The target is a HIT domain-containing protein.

Target sequence: MIEWKIILDNRGLSMSNCKFCQIVNREIPSWIIYENEKVICFLPEKLEVYGHTIVAPKQHYVDLYDVPDGILCELIKVSKKLTMSYKEKINATGMNVMLASGVDAQQSVFHFHIHLLPRFKDDKLNTWPTLPKVMIDKDEVLQKLKLD

Starting minibinder: SRRERERREEEELAKVRRREARKMVRTFRREIKLLESVSAERDPKTGRWEVTVKFEPSETRKLARLYREFKREYAREMARVRERFARQ

Modelled complex:
Amino acid sequence: MIEWKIILDNRGLSMSNCKFCQIVNREIPSWIIYENEKVICFLPEKLEVYGHTIVAPKQHYVDLYDVPDGILCELIKVSKKLTMSYKEKINATGMNVMLASGVDAQQSVFHFHIHLLPRFKDDKLNTWPTLPKVMIDKDEVLQKLKLD
Amino acid sequence: SRRERERREEEELAKVRRREARKMVRTFRREIKLLESVSAERDPKTGRWEVTVKFEPSETRKLARLYREFKREYAREMARVRERFARQ
């Protein structure tokens, strides 16, 4: 079971039991790498990959469908900033920039965020597993998906 | 007076909070099939409302869509009240 607590006050809708919002408000311990007016970057609760970083808006948006374009642009700019910094500071030789929107994409925290996973030579991390074969006509898929 | 206008505006904002919280509960009960519970509670000290919803993980996408719709609606309703009192 998942529990959401949605607050309605004069500032808008928010979630009172969101760990990321609690980090923004300094209500729980956190390891903050960078922040500005709209964005906060911190280490995940379980730091299992060296330099794994969460990049999140300070405002609570649920997923990619919810985040305003302007905020999304700021998140990507900050992600690039950290990517360049980590190349210099920890000699990262690559970066996976990842996000999940929806439970079927394995989203587990419903405060929109981007994962930065710094990569190193021979780090044994597999972020691109073998995908199942898809037996679908490319022309049919293109017809359904093509944007004007 | 300014103090009376501010008091009247807060009364209307409080009505929006109550109405939208109740609407959210009704909507979640109607739209979410695998719902364990949903309830709304008003904090008497602050006048804010809290909607607590418990649901199966498989309902998360629908809940997220509904939450997003309510966030937009709530912002519009609050702004409408504020605009009304700003013009007076």

All structures and binding effects described here come from computation, not measurement.

## Variant 1

The binder's R48 touches target I7 and D9, and its P57 touches target I2. Its Y74 lies against target L8, D9, G12 and L13, hydrogen-bonding to D9's backbone. Are R48->A, P57->E and Y74->F together expected to enhance or reduce affinity?

Neither, so the starting design remains the parent, the best design so far. F74 keeps the same neighbors without the hydrogen bond, which suggests that the hydroxyl is dispensable.

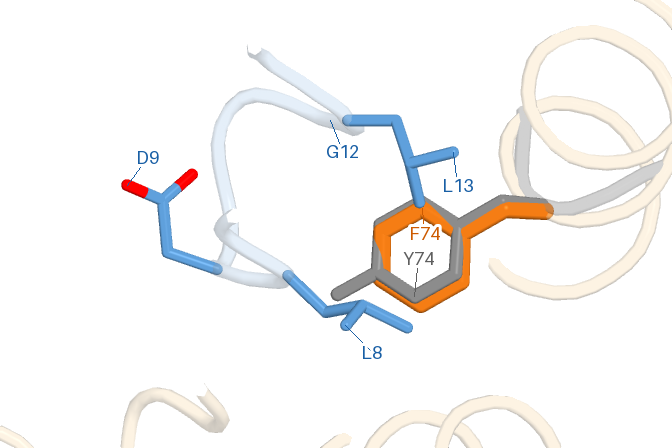
Y74->F beside target L8, D9, G12 and L13, with the old side chain gray, the new one orange and target residues blue. These views use one predicted model apiece and draw its polar contacts as dashes; some don't hold up in repeat predictions, and the text doesn't count them.

## Variant 2

The binder's E20 grazes target L8, while its R61 and R68 form salt bridges with target D104 and D63, respectively. Do E20->M, R61->Y and R68->Y weaken the interaction?

No, the predicted interaction is essentially unaffected, and the parent stays. M20 meets target L8, and the tyrosines reach target V103 and V62. New nonpolar contact may offset the lost salt bridges.

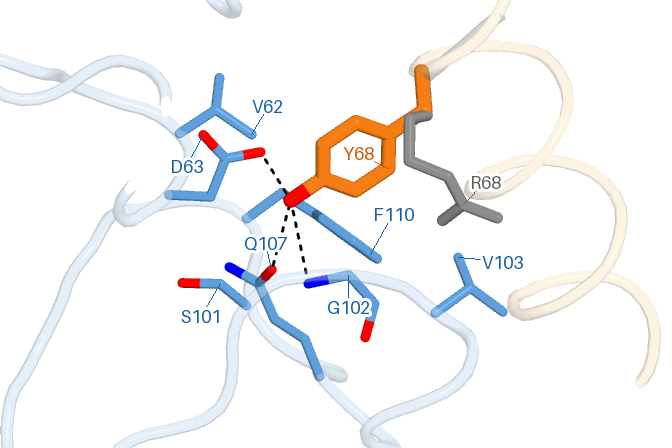
R68->Y with target V62, D63, V103 and F110.

## Variant 3

Can E20->Q, at the binder position that only brushes target L8, be regarded as beneficial?

No, it is predicted to be inconsequential and is not kept. Glutamine makes just as little contact, so removing the charge probably changes little at the interface.

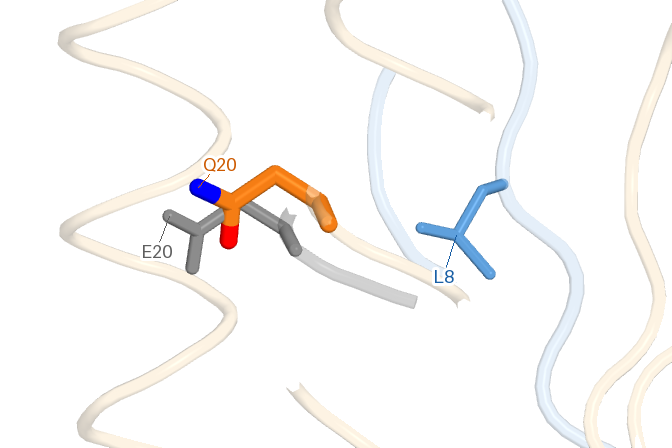
E20->Q near target L8.

## Variant 4

The binder's R48 rests on target I7 and D9, and its Y74 spans target L8, D9, G12 and L13. Should we expect R48->Y and Y74->I to raise or lower affinity?

Neither is expected, and the parent stands. Y48 hydrogen-bonds to target N10, while I74 retains only target L8 and L13. The gain at one position may balance the loss at the other.

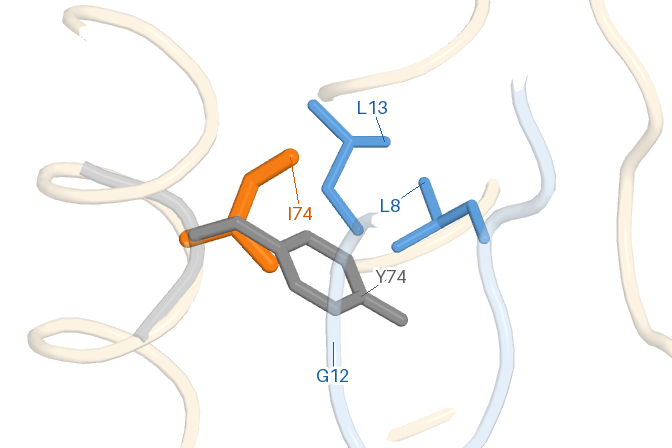
Y74->I beside target L8, G12 and L13.

## Variant 5

The binder's Y67 sits among target I6, L13, M15, H60 and V62. Does Y67->R weaken the interaction?

No, modelled binding is about the same, and the parent is retained. Arginine keeps only target M15. The contacts do not explain why so much lost packing costs so little.

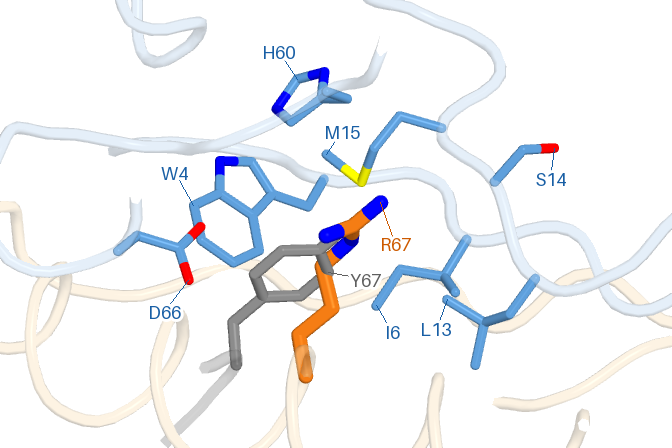
Y67->R with target I6, L13, M15 and H60.

## Variant 6

The binder's E10 hydrogen-bonds to target N10, and its R68 pairs with target D63 while touching Y65 and D66. Do E10->T and R68->V help engage the target?

No, they make no appreciable predicted difference and are dropped. T10 has no lasting target contact, and V68 touches only target D66. The lost polar bonds may be worth little because water competes for the same groups.

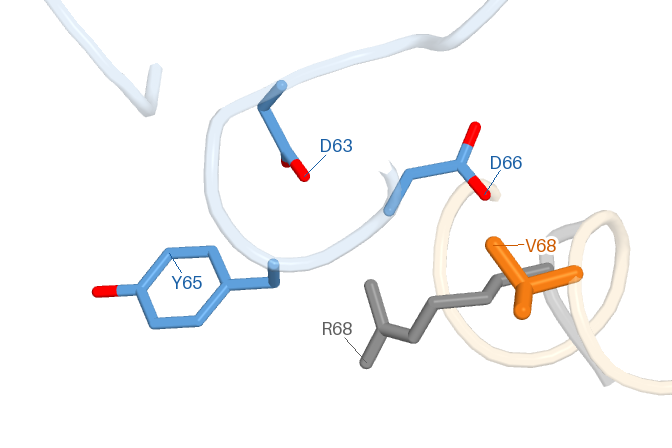
R68->V near target D63, Y65 and D66.

## Variant 7

The binder's R17 hydrogen-bonds to target N10, and its R68 pairs with target D63. Its K71 touches target L13 and Y61 and bonds to H60's backbone. Are R17->K, R68->I and K71->M expected to be affinity-enhancing or affinity-reducing?

They are expected to be neither, leaving the parent in place. K17 preserves the bond to target N10. I68 and M71 lose their polar bonds but both touch target Y61, so packing may suffice here.

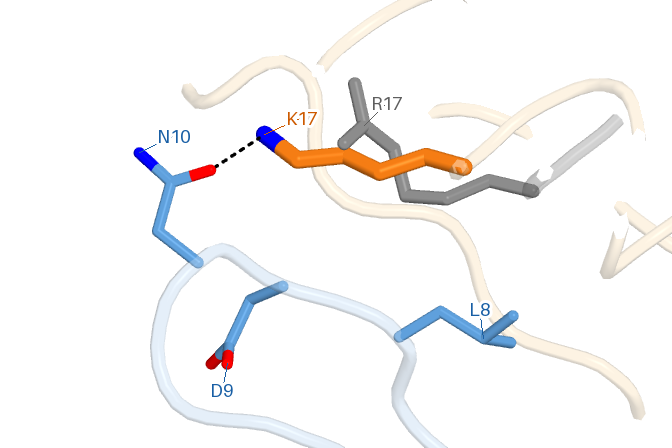
R17->K beside target L8, D9 and N10.

## Variant 8

The binder's V51 pairs backbone to backbone with target I6, while its K71 and R82 bond to the backbones of target H60 and N10. Do V51->E, K71->S and R82->E loosen the complex?

No, computed binding is essentially unchanged, as is the parent. S71 keeps only target L13, and E82 loses steady contact. E51 still pairs with target I6, presumably because that bond needs only main-chain atoms.

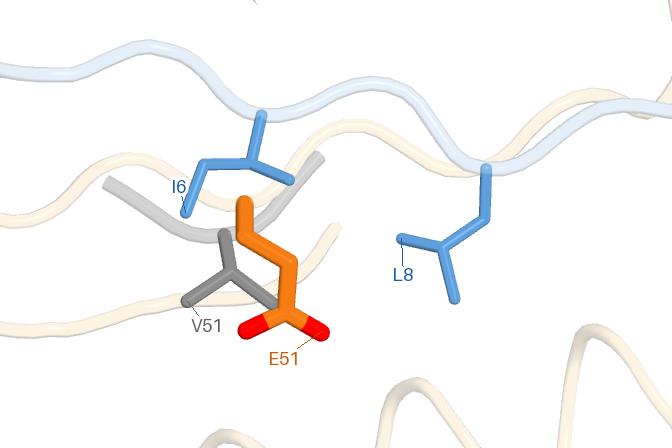
V51->E near target I6 and L8.

## Variant 9

The binder's R48 contacts target I7 and D9, and its K71 contacts target L13, H60 and Y61. Can R48->K and K71->F be regarded as beneficial?

Yes, the pair is predicted to be beneficial, and this variant becomes the parent. K48 forms a salt bridge with target D9, although it also nears the like-charged target R11. F71 rests on target L13, and binder R68 takes over the bond to target H60's backbone. Either mutation could be responsible.

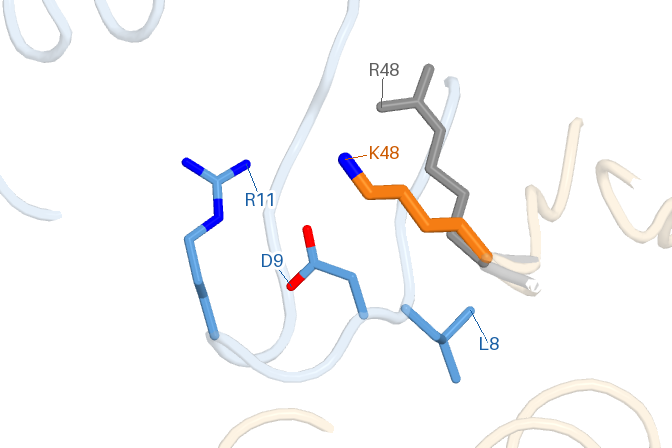
R48->K with target L8, D9 and R11.

## Variant 10

In this parent, Y67 lies against target I6, L13 and M15, while binder F70 skims target L13. Are Y67->I and F70->W expected to enhance or reduce affinity?

They are expected to reduce it greatly and are discarded. I67 touches target W4 and I6, giving up L13 and M15, while W70 settles against target L13. Since Y67->R also sheds contacts and is tolerated, lost packing alone is an unlikely cause. A branched isoleucine in the helix or the bulkier tryptophan may fit poorly.

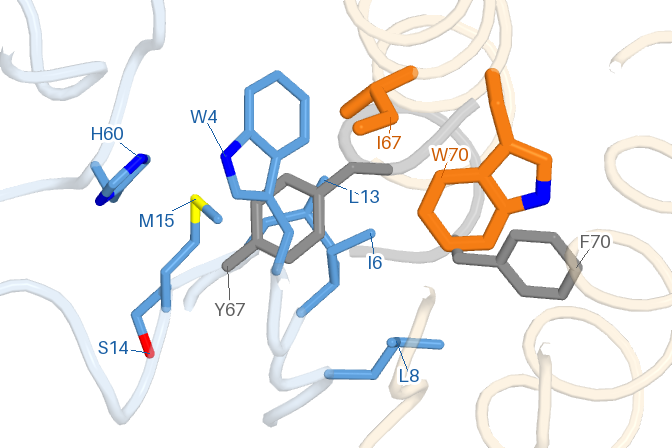
Y67->I and F70->W with target W4, I6, L13 and M15.

## Variant 11

The binder's F55 covers target I2 and W4, and its F70 scarcely reaches target L13. Do F55->L and F70->M weaken the interaction?

Yes, they weaken the predicted interaction, so the parent stays. L55 keeps its backbone bond to target I2 but loses W4, and M70 remains marginal. Lost aromatic packing is a plausible cause, though the two mutations are not separated.

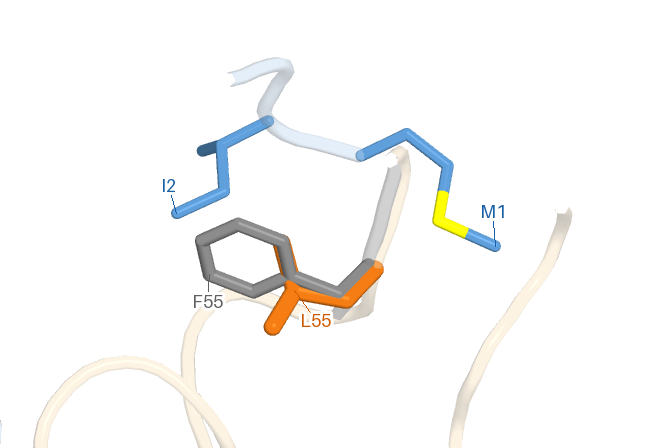
F55->L beside target M1 and I2.

## Variant 12

The binder's T60, on its second helix, touches target F110. Does T60->I benefit engagement of the target?

Yes, the prediction is favorable, and I60 is carried forward. Isoleucine contacts target W4 and V62 as well as F110. This mutation comes alone, so it earns the credit: a larger side chain with no hydroxyl probably suits this hydrophobic patch better.

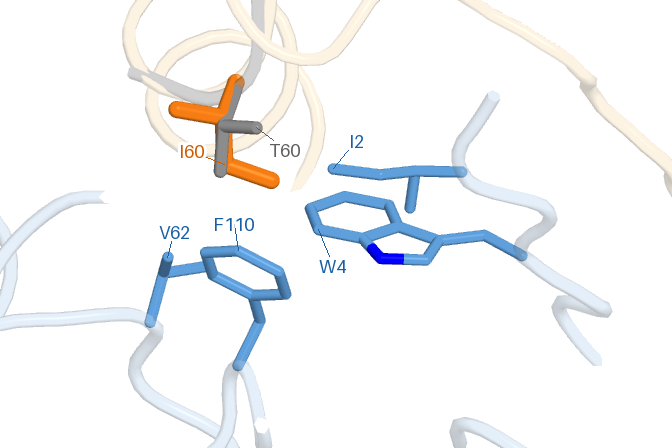
T60->I among target I2, W4, V62 and F110.

## Variant 13

The binder's E20 grazes target L8, its K54 touches target E3, and its F71 meets target L13 and Q59. Are E20->M, K54->R and F71->K expected to raise or lower affinity?

They are expected to raise it, and all three enter the parent. M20 rests against target L8, R54 forms a salt bridge with target E3, and the restored K71 keeps target L13. The added packing and charge pairing may both help, but neither is isolated, and E20->M also appears in the neutral variant 2.

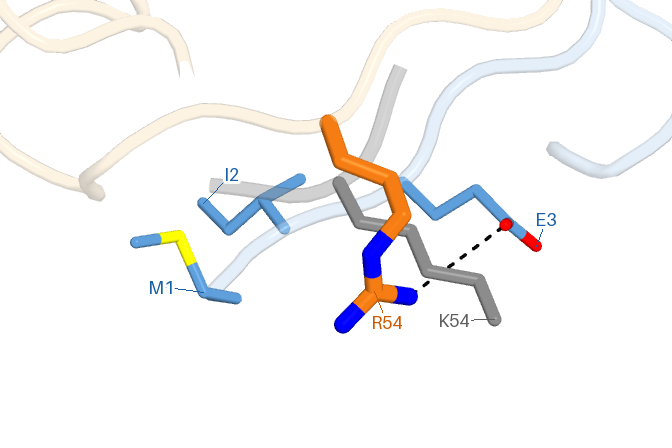
K54->R beside target M1, I2 and E3.

## Variant 14

The binder's M20 now touches target L8, and its R54 pairs with target E3. Do M20->I and R54->Y weaken the interaction?

No, it is predicted to be essentially unaffected, and the parent holds. I20 still meets target L8, and Y54 hydrogen-bonds to target E3, suggesting that a neutral bond can stand in for the salt bridge.

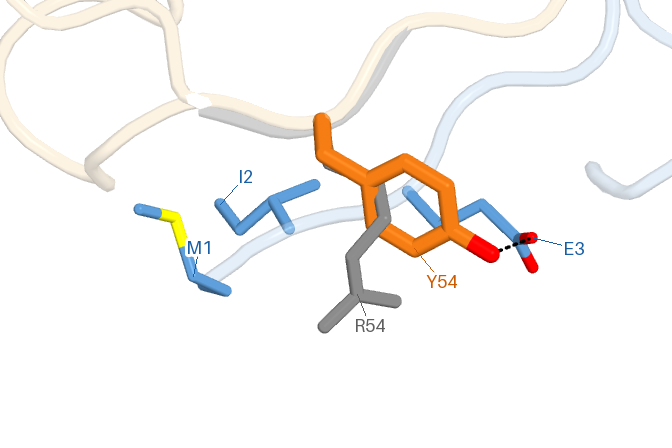
R54->Y beside target M1, I2 and E3.

## Variant 15

The binder's K48 touches target D9, its R61 pairs with target D63, and its L63 leans on target W4. Can K48->L, R61->Q and L63->P be considered beneficial?

No, they are predicted to be strongly detrimental and are not kept. L48 and P63 retain their partners, but Q61 loses the salt bridge. Variant 2 tolerates losing a bridge at position 61, so suspicion falls on proline, which lacks the backbone hydrogen a helix needs.

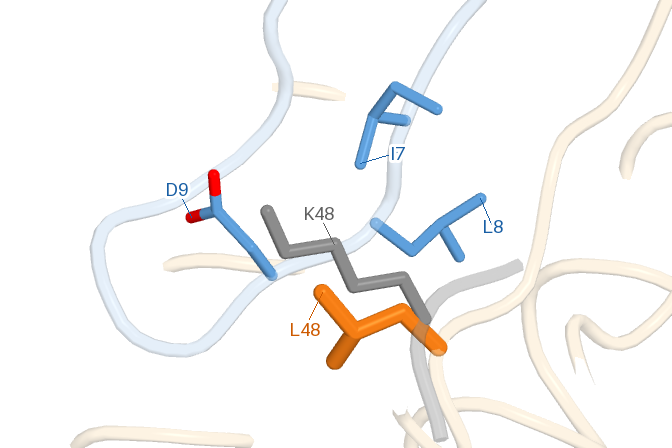
K48->L near target I7, L8 and D9.

## Variant 16

The binder's I60 nestles among target I2, W4, V62 and F110. Is I60->K expected to enhance or reduce affinity?

It is expected to reduce it sharply, so isoleucine stays. Lysine reaches target I2, V103 and F110 but loses W4 and V62. Its charge is probably costly to bury among these nonpolar groups.

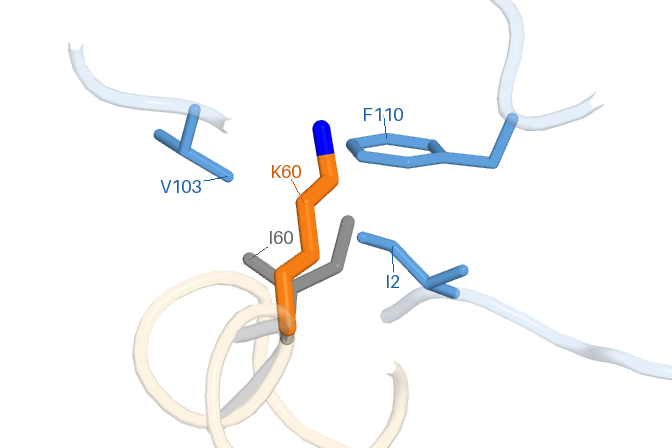
I60->K with target I2, V103 and F110.

## What the predictions favor

The best design is variant 13, with predicted binding far better than the start's. It carries E20->M, R48->K, K54->R and T60->I.

Final sequence: SRRERERREEEELAKVRRRMARKMVRTFRREIKLLESVSAERDPKTGKWEVTVRFEPSEIRKLARLYREFKREYAREMARVRERFARQ

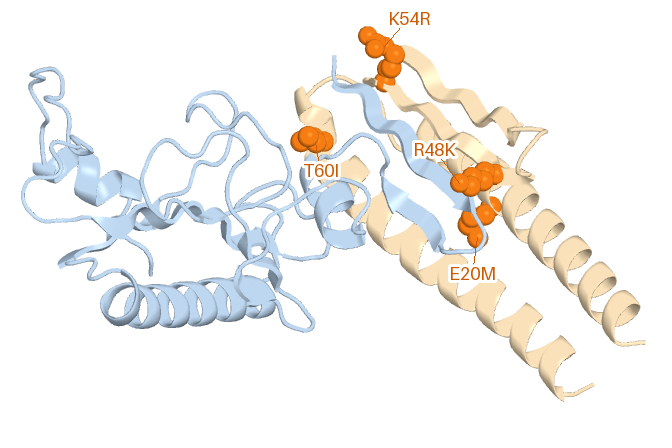
The whole final complex, with the target pale blue, the binder pale orange and side chains that differ from the start as orange spheres.

The predictions favor a binder strand whose W49, V51, V53 and F55 pair with the backbones of target L8, I6, W4 and I2. Around it, they favor nonpolar cover: most clearly isoleucine at binder position 60, against target I2, W4, V62 and F110, and probably phenylalanine at 55. Methionine or isoleucine at binder position 20 covers target L8, while binder Y67 and Y74 both lie against target L13.

Along the strand, lysine at binder position 48 and a hydrogen-bond donor at 54 appear to suit target D9 and E3. The polar contacts of binder positions 10, 68, 71 and 82 seem more replaceable. The predictions argue against lysine at binder position 60 and, less certainly because they come with other mutations, proline at 63, leucine at 55, and isoleucine at 67 combined with tryptophan at 70.